Side-chain substitutions in a minibinder against a Pseudomonas lipoprotein

The target was a DUF6694 family lipoprotein from Pseudomonas, possibly a single domain of it.

Target sequence: MKRMLLIGLVATLLAGCGDPRLDATTEATLQESTKKVAEKLSPEEKKQFAADLMFIALSNMDLRNKSADAMQQDINSSLNGKTAAELNTLANSIRLEKQKKQREQTLQKQYSAF

Starting binder sequence: NEEEEEEEELEKKIEVAKKRMMKLLRILKEIGVDDEVLENLARFFLRFLEEAEEELEEEARRRRRQ

Computed backbone of the complex, before any changes:
Amino acid sequence: MKRMLLIGLVATLLAGCGDPRLDATTEATLQESTKKVAEKLSPEEKKQFAADLMFIALSNMDLRNKSADAMQQDINSSLNGKTAAELNTLANSIRLEKQKKQREQTLQKQYSAF
Amino acid sequence: NEEEEEEEELEKKIEVAKKRMMKLLRILKEIGVDDEVLENLARFFLRFLEEAEEELEEEARRRRRQ
Repeated sequence: MKRMLLIGLVATLLAGCGDPRLDATTEATLQESTKKVAEKLSPEEKKQFAADLMFIALSNMDLRNKSADAMQQDINSSLNGKTAAELNTLANSIRLEKQKKQREQTLQKQYSAF
Repeated sequence: NEEEEEEEELEKKIEVAKKRMMKLLRILKEIGVDDEVLENLARFFLRFLEEAEEELEEEARRRRRQ
């Protein structure tokens, strides 16, 4: 009651303080915070959230250059503290960078064919 | 020895990646993401793993020749 009452009062006062955020410090906190973030999402927003979450996780899975521990830490760091909107922004910026790299590689191959 | 250690590290990395993705997919199912969307995401992940494994196998083959 004592700690939960204090946290509950802060949450009540936060009505204008922003959207729920992912907490990726442990598996349990990630699971619970993902549920809280998703509660506010429409079905279409949930689809986007799922795609963004998976894409960010995959972007941190560099089997060549990262250890298993580093991959887990980088995934958690990328997700931790973000709202669904911030996650979408991050995922879109990564998608754009990959598209630019693919375009550049395609042009380089066409150039070398000459 | 060295080749054996590289294979063990790769297998561990793949297993960690699989476990992490399966956990995320399970969470997404719990929050109500459609099975069709989940299946598409799982297929995308499996393709990612296949491509990554191919790259690492090719790199190992190159090292053996030198």

All structures and outcomes here came from computer prediction, and none was measured in an experiment.

Round 1 combined Leu28→Val in the binder's first helix with Asp34→Asn in its loop, and was predicted to impair binding. Valine kept leucine's contact with target Ala50 and added Met54, while position 34 had no lasting contact in either form. Nearby, binder Ile31 lost its backbone hydrogen bond to target Lys46, so the shorter, branched valine may have altered how this end of the helix sat. The starting design remained the parent, the best design so far and the basis for further substitutions.

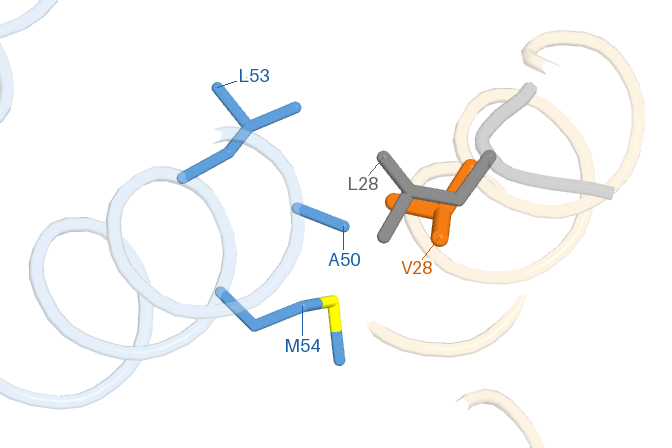
Binder Leu28→Val near target Ala50, Leu53 and Met54, with the old side chain gray, the new one orange and target residues blue. These views use one predicted model apiece and draw its polar contacts as dashes; only those that persist from model to model count as bonds in the text.

In round 2, Leu10→Phe and Lys13→Asn in the first helix, with Glu59→Asp in the second, were predicted to strengthen binding. Phenylalanine lay against Leu63 and Arg64 of a target loop, where leucine had made no stable contact. Asparagine preserved lysine's hydrogen bonds to the backbone of target Leu63 and Lys66 and also touched Met71, while aspartate kept the salt bridge to Arg64. Fuller coverage of the loop was a plausible cause, and all three substitutions entered the parent.

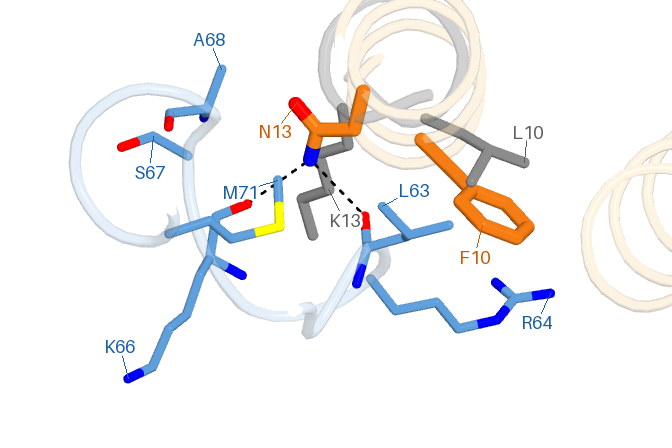
Binder Lys13→Asn and Leu10→Phe with target Leu63, Arg64, Lys66, Ser67, Ala68 and Met71.

Round 3 introduced Asn13→Leu and Glu30→Asp, both in the first helix, and the pair was predicted to weaken binding. Leucine touched more of the target loop, but its hydrocarbon side chain could not replace asparagine's hydrogen bonds. The shorter aspartate lost the salt bridge to target Lys35. Either polar loss could have outweighed the added packing, and the parent stood.

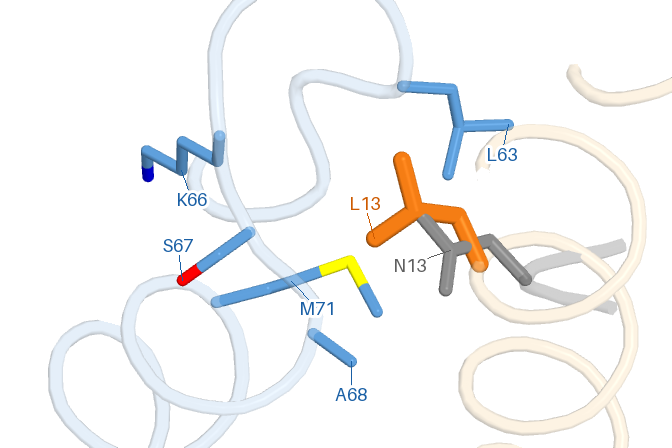
Binder Asn13→Leu with target Leu63, Lys66, Ser67, Ala68 and Met71.

Round 4 brought Met21→Glu and Arg26→Gln to the first helix and Phe44→Leu to the second, leaving predicted binding about the same. Glutamate retained methionine's contact with target Met54 but not Met61, and position 26 stayed clear of the interface. Leucine met target Leu58 as phenylalanine had, suggesting that this contact needed no aromatic ring. The substitutions were not kept.

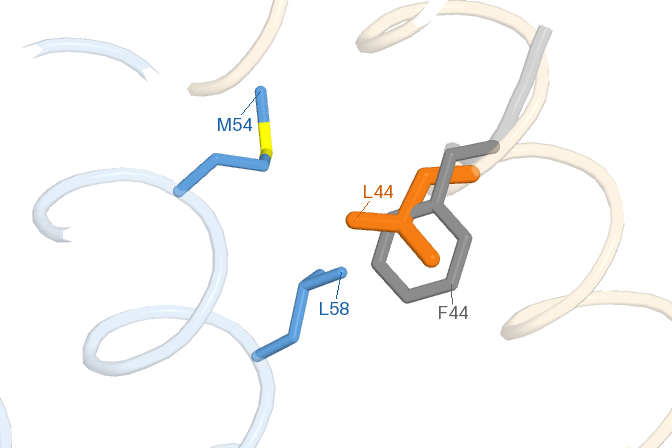
Binder Phe44→Leu beside target Met54 and Leu58.

Val37→Gln and Ala52→Gln, made in the second helix in round 5, were predicted to improve binding. Valine had rested against target Lys47 and alanine had only grazed Leu63. Each glutamine formed a hydrogen bond to the backbone of the corresponding target residue, and Gln52 also packed against Leu63. Their length and amide groups probably let them reach backbone atoms that the small nonpolar residues had left unpaired. This design became the parent.

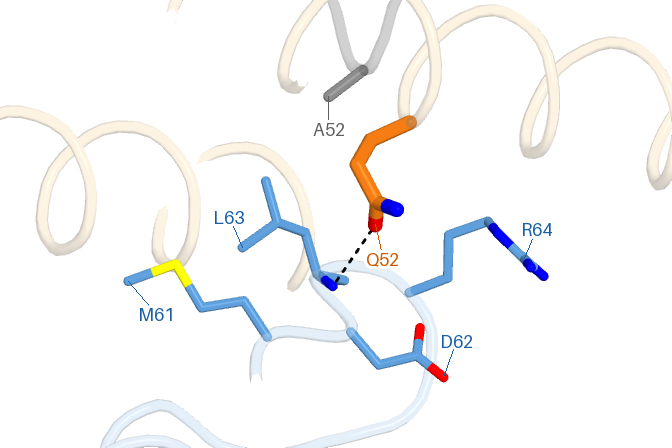
Binder Ala52→Gln with target Met61, Asp62, Leu63 and Arg64.

Round 6 tested Ala17→Ile and Arg20→Glu in the first helix, and was predicted to impair binding severely. Isoleucine added target Met71 to alanine's contact with Met61. Glutamate kept a hydrogen bond to target Gln72 but lost arginine's packing there and its bond to the Ala68 backbone. Binder Asn13 also let go of target Leu63. Charge reversal, crowding by isoleucine or both may have been responsible, and neither substitution was retained.

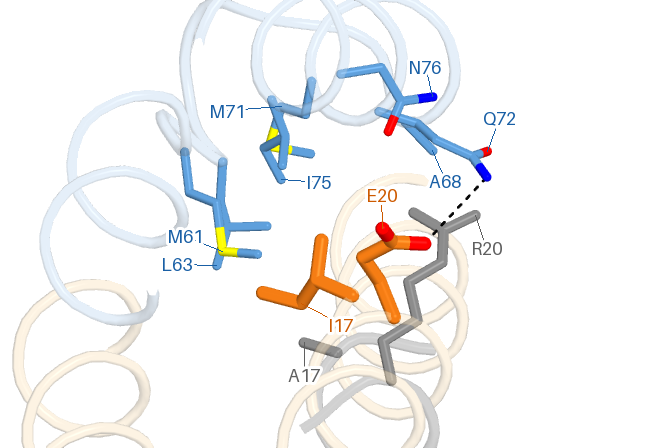
Binder Arg20→Glu and Ala17→Ile among target Met61, Leu63, Ala68, Met71, Gln72, Ile75 and Asn76.

For round 7, Asn13→His, Leu28→Met and Gln52→Tyr together were predicted to weaken binding greatly. Histidine preserved the backbone hydrogen bonds but packed against target Ser67 instead of Leu63, and methionine still touched Ala50. Tyrosine moved the hydrogen bond of position 52 from target Leu63 to Arg64, while binder Phe10 and Glu55 lost their packing against Arg64. Two new rings may have crowded the loop, though the contacts did not fully explain so large a drop. The parent was unchanged.

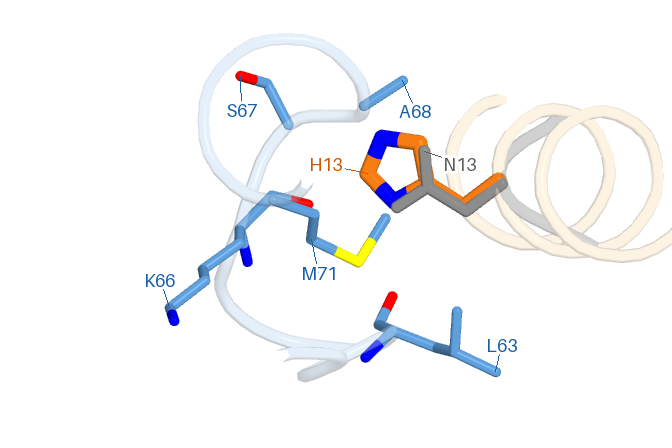
Binder Asn13→His beside target Leu63, Lys66, Ser67, Ala68 and Met71.

Round 8, comprising Phe10→Met, Arg20→Gln and Leu41→Thr, was predicted to impair binding. Methionine reproduced phenylalanine's contacts. Glutamine lay against target Gln72 and Ile75 without arginine's hydrogen bonds. In the second helix, leucine had covered target Ala50, Ala51 and Met54, whereas the smaller, more polar threonine reached only Met54. The losses at positions 20 and 41 seemed the likelier causes, and the design was set aside.

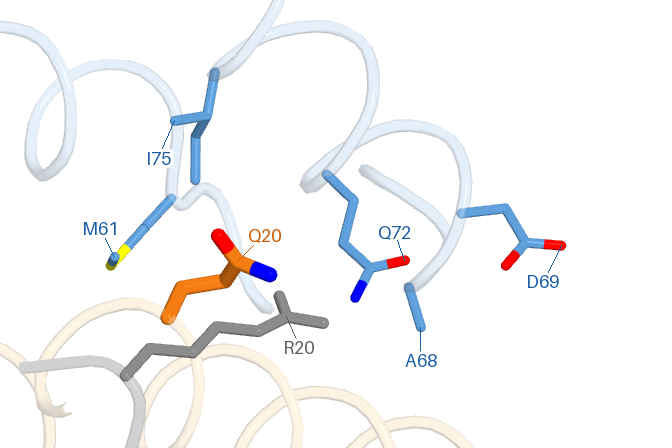
Binder Arg20→Gln with target Met61, Ala68, Asp69, Gln72 and Ile75.

Asp34→Glu in the loop and Glu55→Asp in the second helix made little predicted difference to binding in round 9. Both preserved charge, yet the salt bridge that binder Asp34 made to target Lys47 in the parent disappeared, as did the one from position 55 to target Arg64. These ion pairs apparently contributed little, as is common for charges exposed to water. The parent was kept.

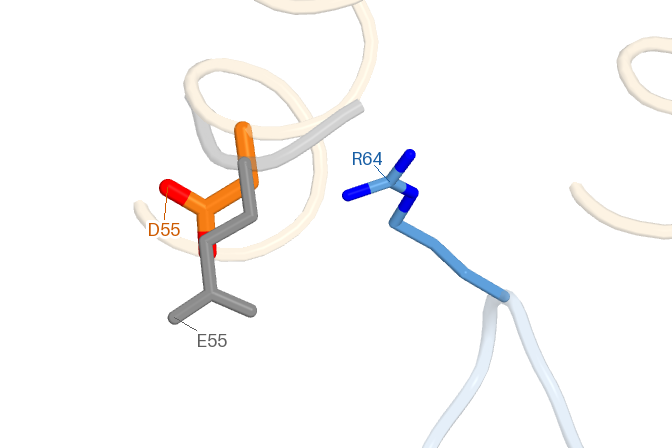
Binder Glu55→Asp next to target Arg64.

Round 10 combined Arg20→Pro, Ile31→Val and Gln37→Ala, and was predicted to weaken binding sharply. Proline touched only target Met61, forfeited arginine's hydrogen bonds and, lacking a backbone NH, probably strained the first helix. At the end of that helix, valine gained target Thr34 but lost isoleucine's contact with Phe49 and its backbone bond to Lys46. Alanine could not supply glutamine's bond to target Lys47. With three sites affected, no single cause could be assigned, and the design was discarded.

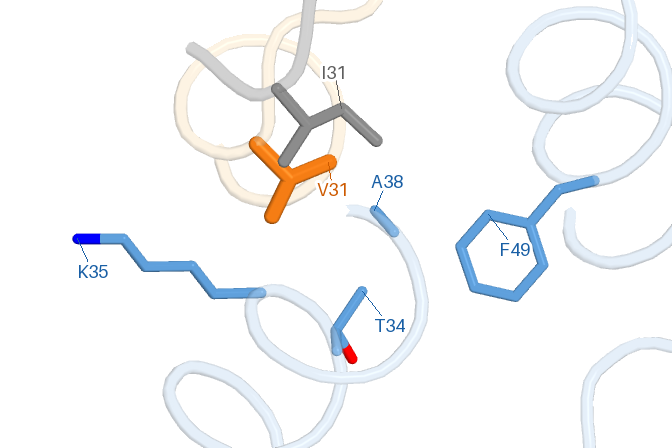
Binder Ile31→Val with target Thr34, Lys35, Ala38 and Phe49.

In round 11, Phe10→Tyr, Asn13→Gln and Phe45→Tyr were predicted to impair binding substantially. Tyr10 lost phenylalanine's hold on target Leu63 and Arg64. Glutamine, one carbon longer than asparagine, bonded to the backbone of target Ala68 instead of Leu63 and Lys66. In the second helix, Tyr45 added target Met54 and Met61 to its Leu58 contact. Even conservative substitutions thus seemed able to spoil the fit to the target loop, and the parent stayed.

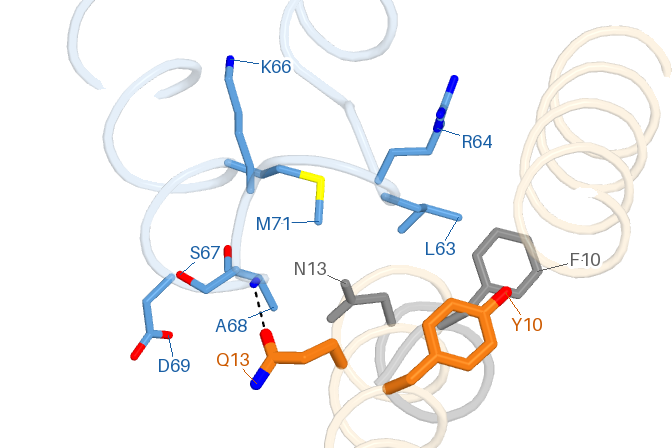
Binder Asn13→Gln and Phe10→Tyr with target Leu63, Arg64, Lys66, Ser67, Ala68, Asp69 and Met71.

Round 12 introduced Arg20→Lys, Asp34→Ser and Gln37→Asn, with no appreciable change in predicted binding. Lysine lost the bond to target Ala68 but kept both the hydrogen bond and the packing at Gln72, and added Met61. Serine gave up the salt bridge to target Lys47, and asparagine touched that residue without bonding to its backbone. Taken with the other variants at position 20, this suggested a preference there for a long, positive side chain. The parent was not replaced.

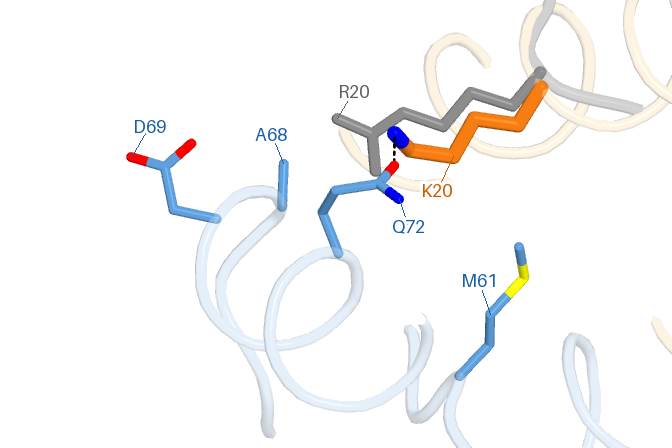
Binder Arg20→Lys near target Met61, Ala68, Asp69 and Gln72.

Val16→Ala, Phe45→Leu and Gln52→Glu, tested in round 13, were predicted to weaken binding considerably. The smaller residues at positions 16 and 45 all but lost their contacts with target Ala68 and Leu58, respectively. Glutamate gained a salt bridge to target Arg64, but gave up the hydrogen bond to the Leu63 backbone and brought a negative charge close to Asp62. Thinner packing and repulsion may both have contributed, and none of the three was adopted.

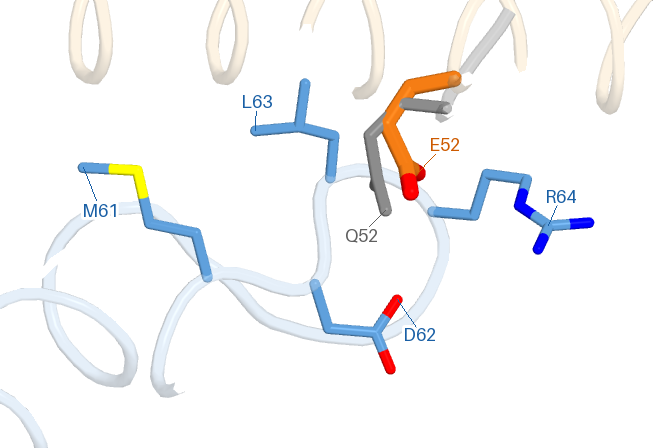
Binder Gln52→Glu beside target Met61, Asp62, Leu63 and Arg64.

Round 14 placed Leu41→Ile and Phe45→Ile in the second helix, and was predicted to impair binding heavily. Ile41 lost target Ala51, and Ile45 touched Met54 instead of Leu58. Binder Phe44 and Phe48 also lost contacts, with target Met54 and Leu63 respectively. Both sites stayed hydrophobic, so shape probably mattered: isoleucine branches close to the backbone and fills space differently. The parent was retained.

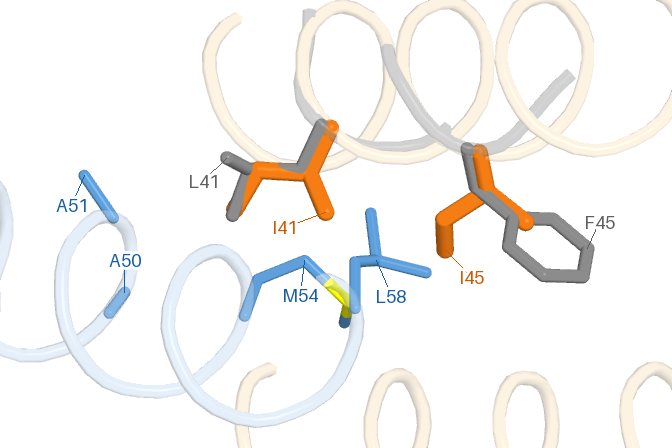
Binder Leu41→Ile and Phe45→Ile with target Ala50, Ala51, Met54 and Leu58.

In round 15, Asn13→Glu, Leu28→Trp and Glu55→Ala were predicted to weaken binding drastically. The binder could not be placed reliably on the target, so no new contacts could be read. Glutamate cannot donate hydrogen bonds as asparagine does, and tryptophan may have been too large for leucine's place against target Ala50, but these remained conjectures. The design was dropped.

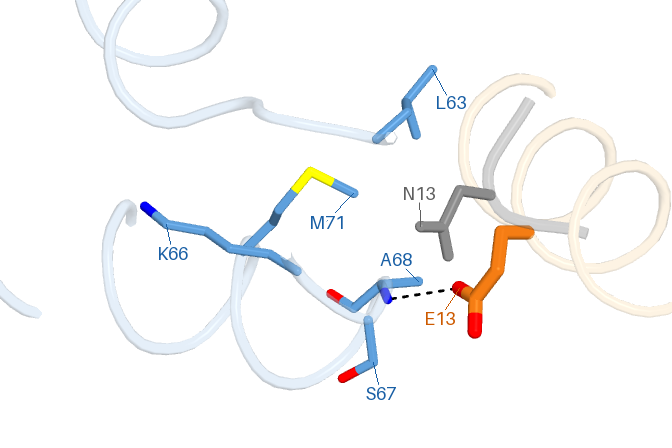
Binder Asn13→Glu with target Leu63, Lys66, Ser67, Ala68 and Met71.

Round 16 joined Lys23→Tyr and Ile27→Leu in the first helix with Val33→Leu in the loop, and was predicted to impair binding. Tyrosine exchanged lysine's salt bridge to target Glu27 for packing there and a hydrogen bond to Gln31. Both leucines kept their predecessors' contacts, and binder Leu27 added target Lys35. Binder Gln37 lost its bond to target Lys47, but the contacts offered no clear explanation. The parent stood.

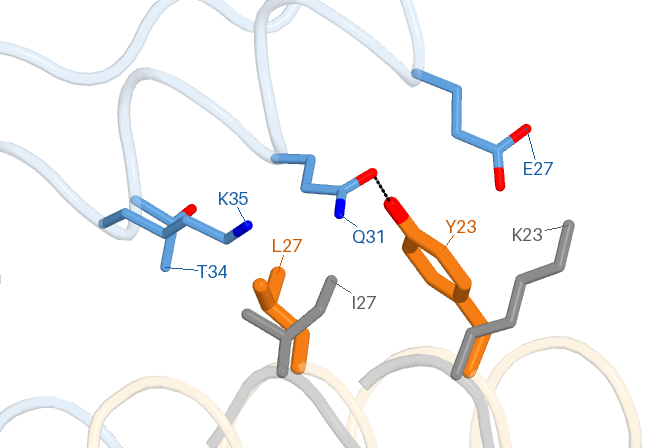
Binder Ile27→Leu and Lys23→Tyr with target Glu27, Gln31, Thr34 and Lys35.

Leu28→Arg, Leu41→Phe and Phe48→Trp, combined in round 17, were predicted to weaken binding profoundly. Arginine lost leucine's contact with target Ala50, Phe41 only brushed Met54, and tryptophan kept Leu63 but lost Leu58 and Met61. The whole binder shifted, and its Arg20 lost hold of target Ala68 and Gln72. The closely fitted nonpolar center probably could not accept the added bulk and charge, and the design went no further.

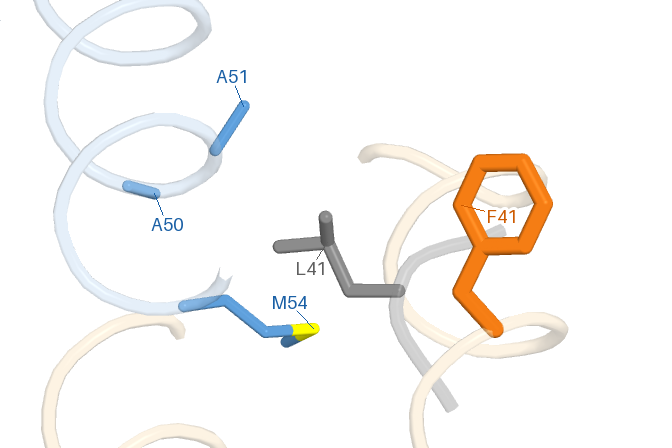
Binder Leu41→Phe near target Ala50, Ala51 and Met54.

Round 18 paired Gly32→Gln in the loop with Phe48→Val in the second helix, and was predicted to impair binding. Position 32 only skimmed target Lys46 before and after. Phenylalanine had spanned target Leu58, Met61 and Leu63, while valine reached Met61 alone. Lost nonpolar contact was the evident candidate, although replacing a flexible glycine could also have strained the binder's turn. Neither substitution was kept.

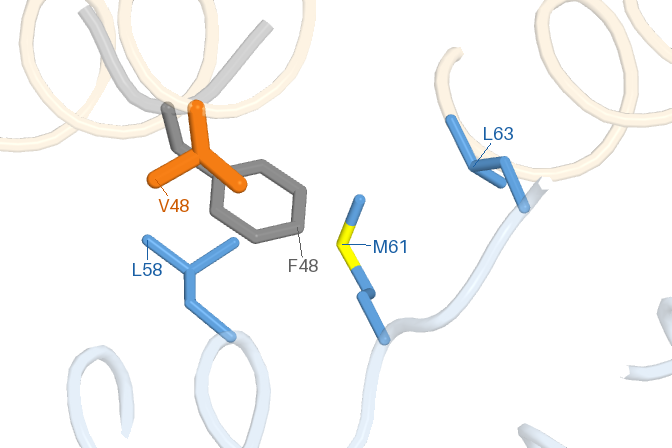
Binder Phe48→Val with target Leu58, Met61 and Leu63.

In round 19, Ile14→Ala in the first helix, with Glu53→Ser and Glu55→Leu in the second, was predicted to improve binding. Position 14 remained in only glancing contact with target Leu63, and position 53 stayed off the interface. Leucine gave up glutamate's salt bridge to target Arg64 but still packed against it, perhaps suiting the hydrocarbon stretch of the arginine side chain. No new contact accounted for the gain, and all three substitutions were carried forward.

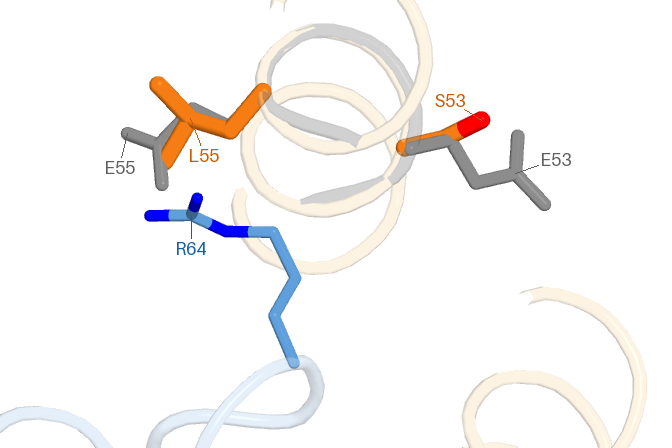
Binder Glu55→Leu and Glu53→Ser, shown with target Arg64.

That design, carrying the substitutions of rounds 2, 5 and 19, was the best overall. It was predicted to bind far more strongly than the starting design, and its interface was modelled with confidence.

Final binder sequence: NEEEEEEEEFEKNAEVAKKRMMKLLRILKEIGVDDEQLENLARFFLRFLEEQSELLEEDARRRRRQ

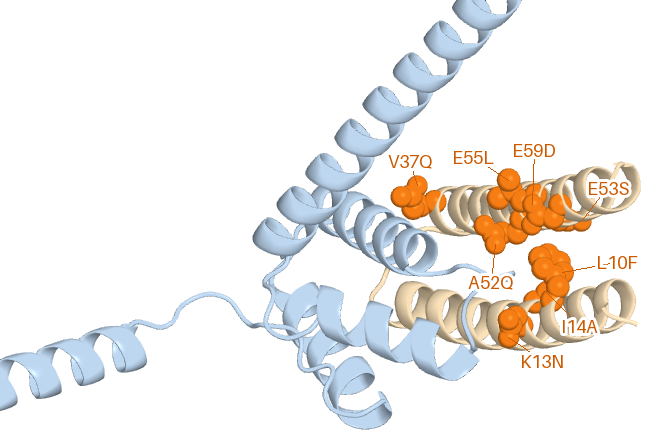
The final complex, with the target pale blue, the binder pale orange and the side chains that differ from the start shown as orange spheres.

Because substitutions came in groups, the preferences at single positions were inferences. The predictions favored a closely fitted hydrophobic center, with binder Leu24, Leu28 and Leu41 over the target patch of Ala50, Ala51 and Met54, and Phe45 and Phe48 over the stretch from Leu58 to Leu63. Designs that shrank, enlarged or rebranched positions 28, 41, 45 and 48 fared worse, whereas binder position 44 tolerated leucine.

Around the target loop, the predictions favored binder Asn13 and Gln52, neutral amides of suitable length to bond to its backbone, and Phe10 against target Leu63 and Arg64. That arginine was also met by binder Leu55, Leu56 and Asp59. Binder position 20 suited arginine or lysine reaching target Gln72. At the far end, the best design held Ile31 against target Ala38 and Phe49 and had polar Gln37 beside target Lys47, while the salt bridges from binder positions 34 and 55 appeared dispensable. The features to avoid, by these predictions, were bulk or charge at binder positions 28 and 41, a negative charge near target Asp62, proline in the first helix, and side chains that gave up the hydrogen bonds to the target loop.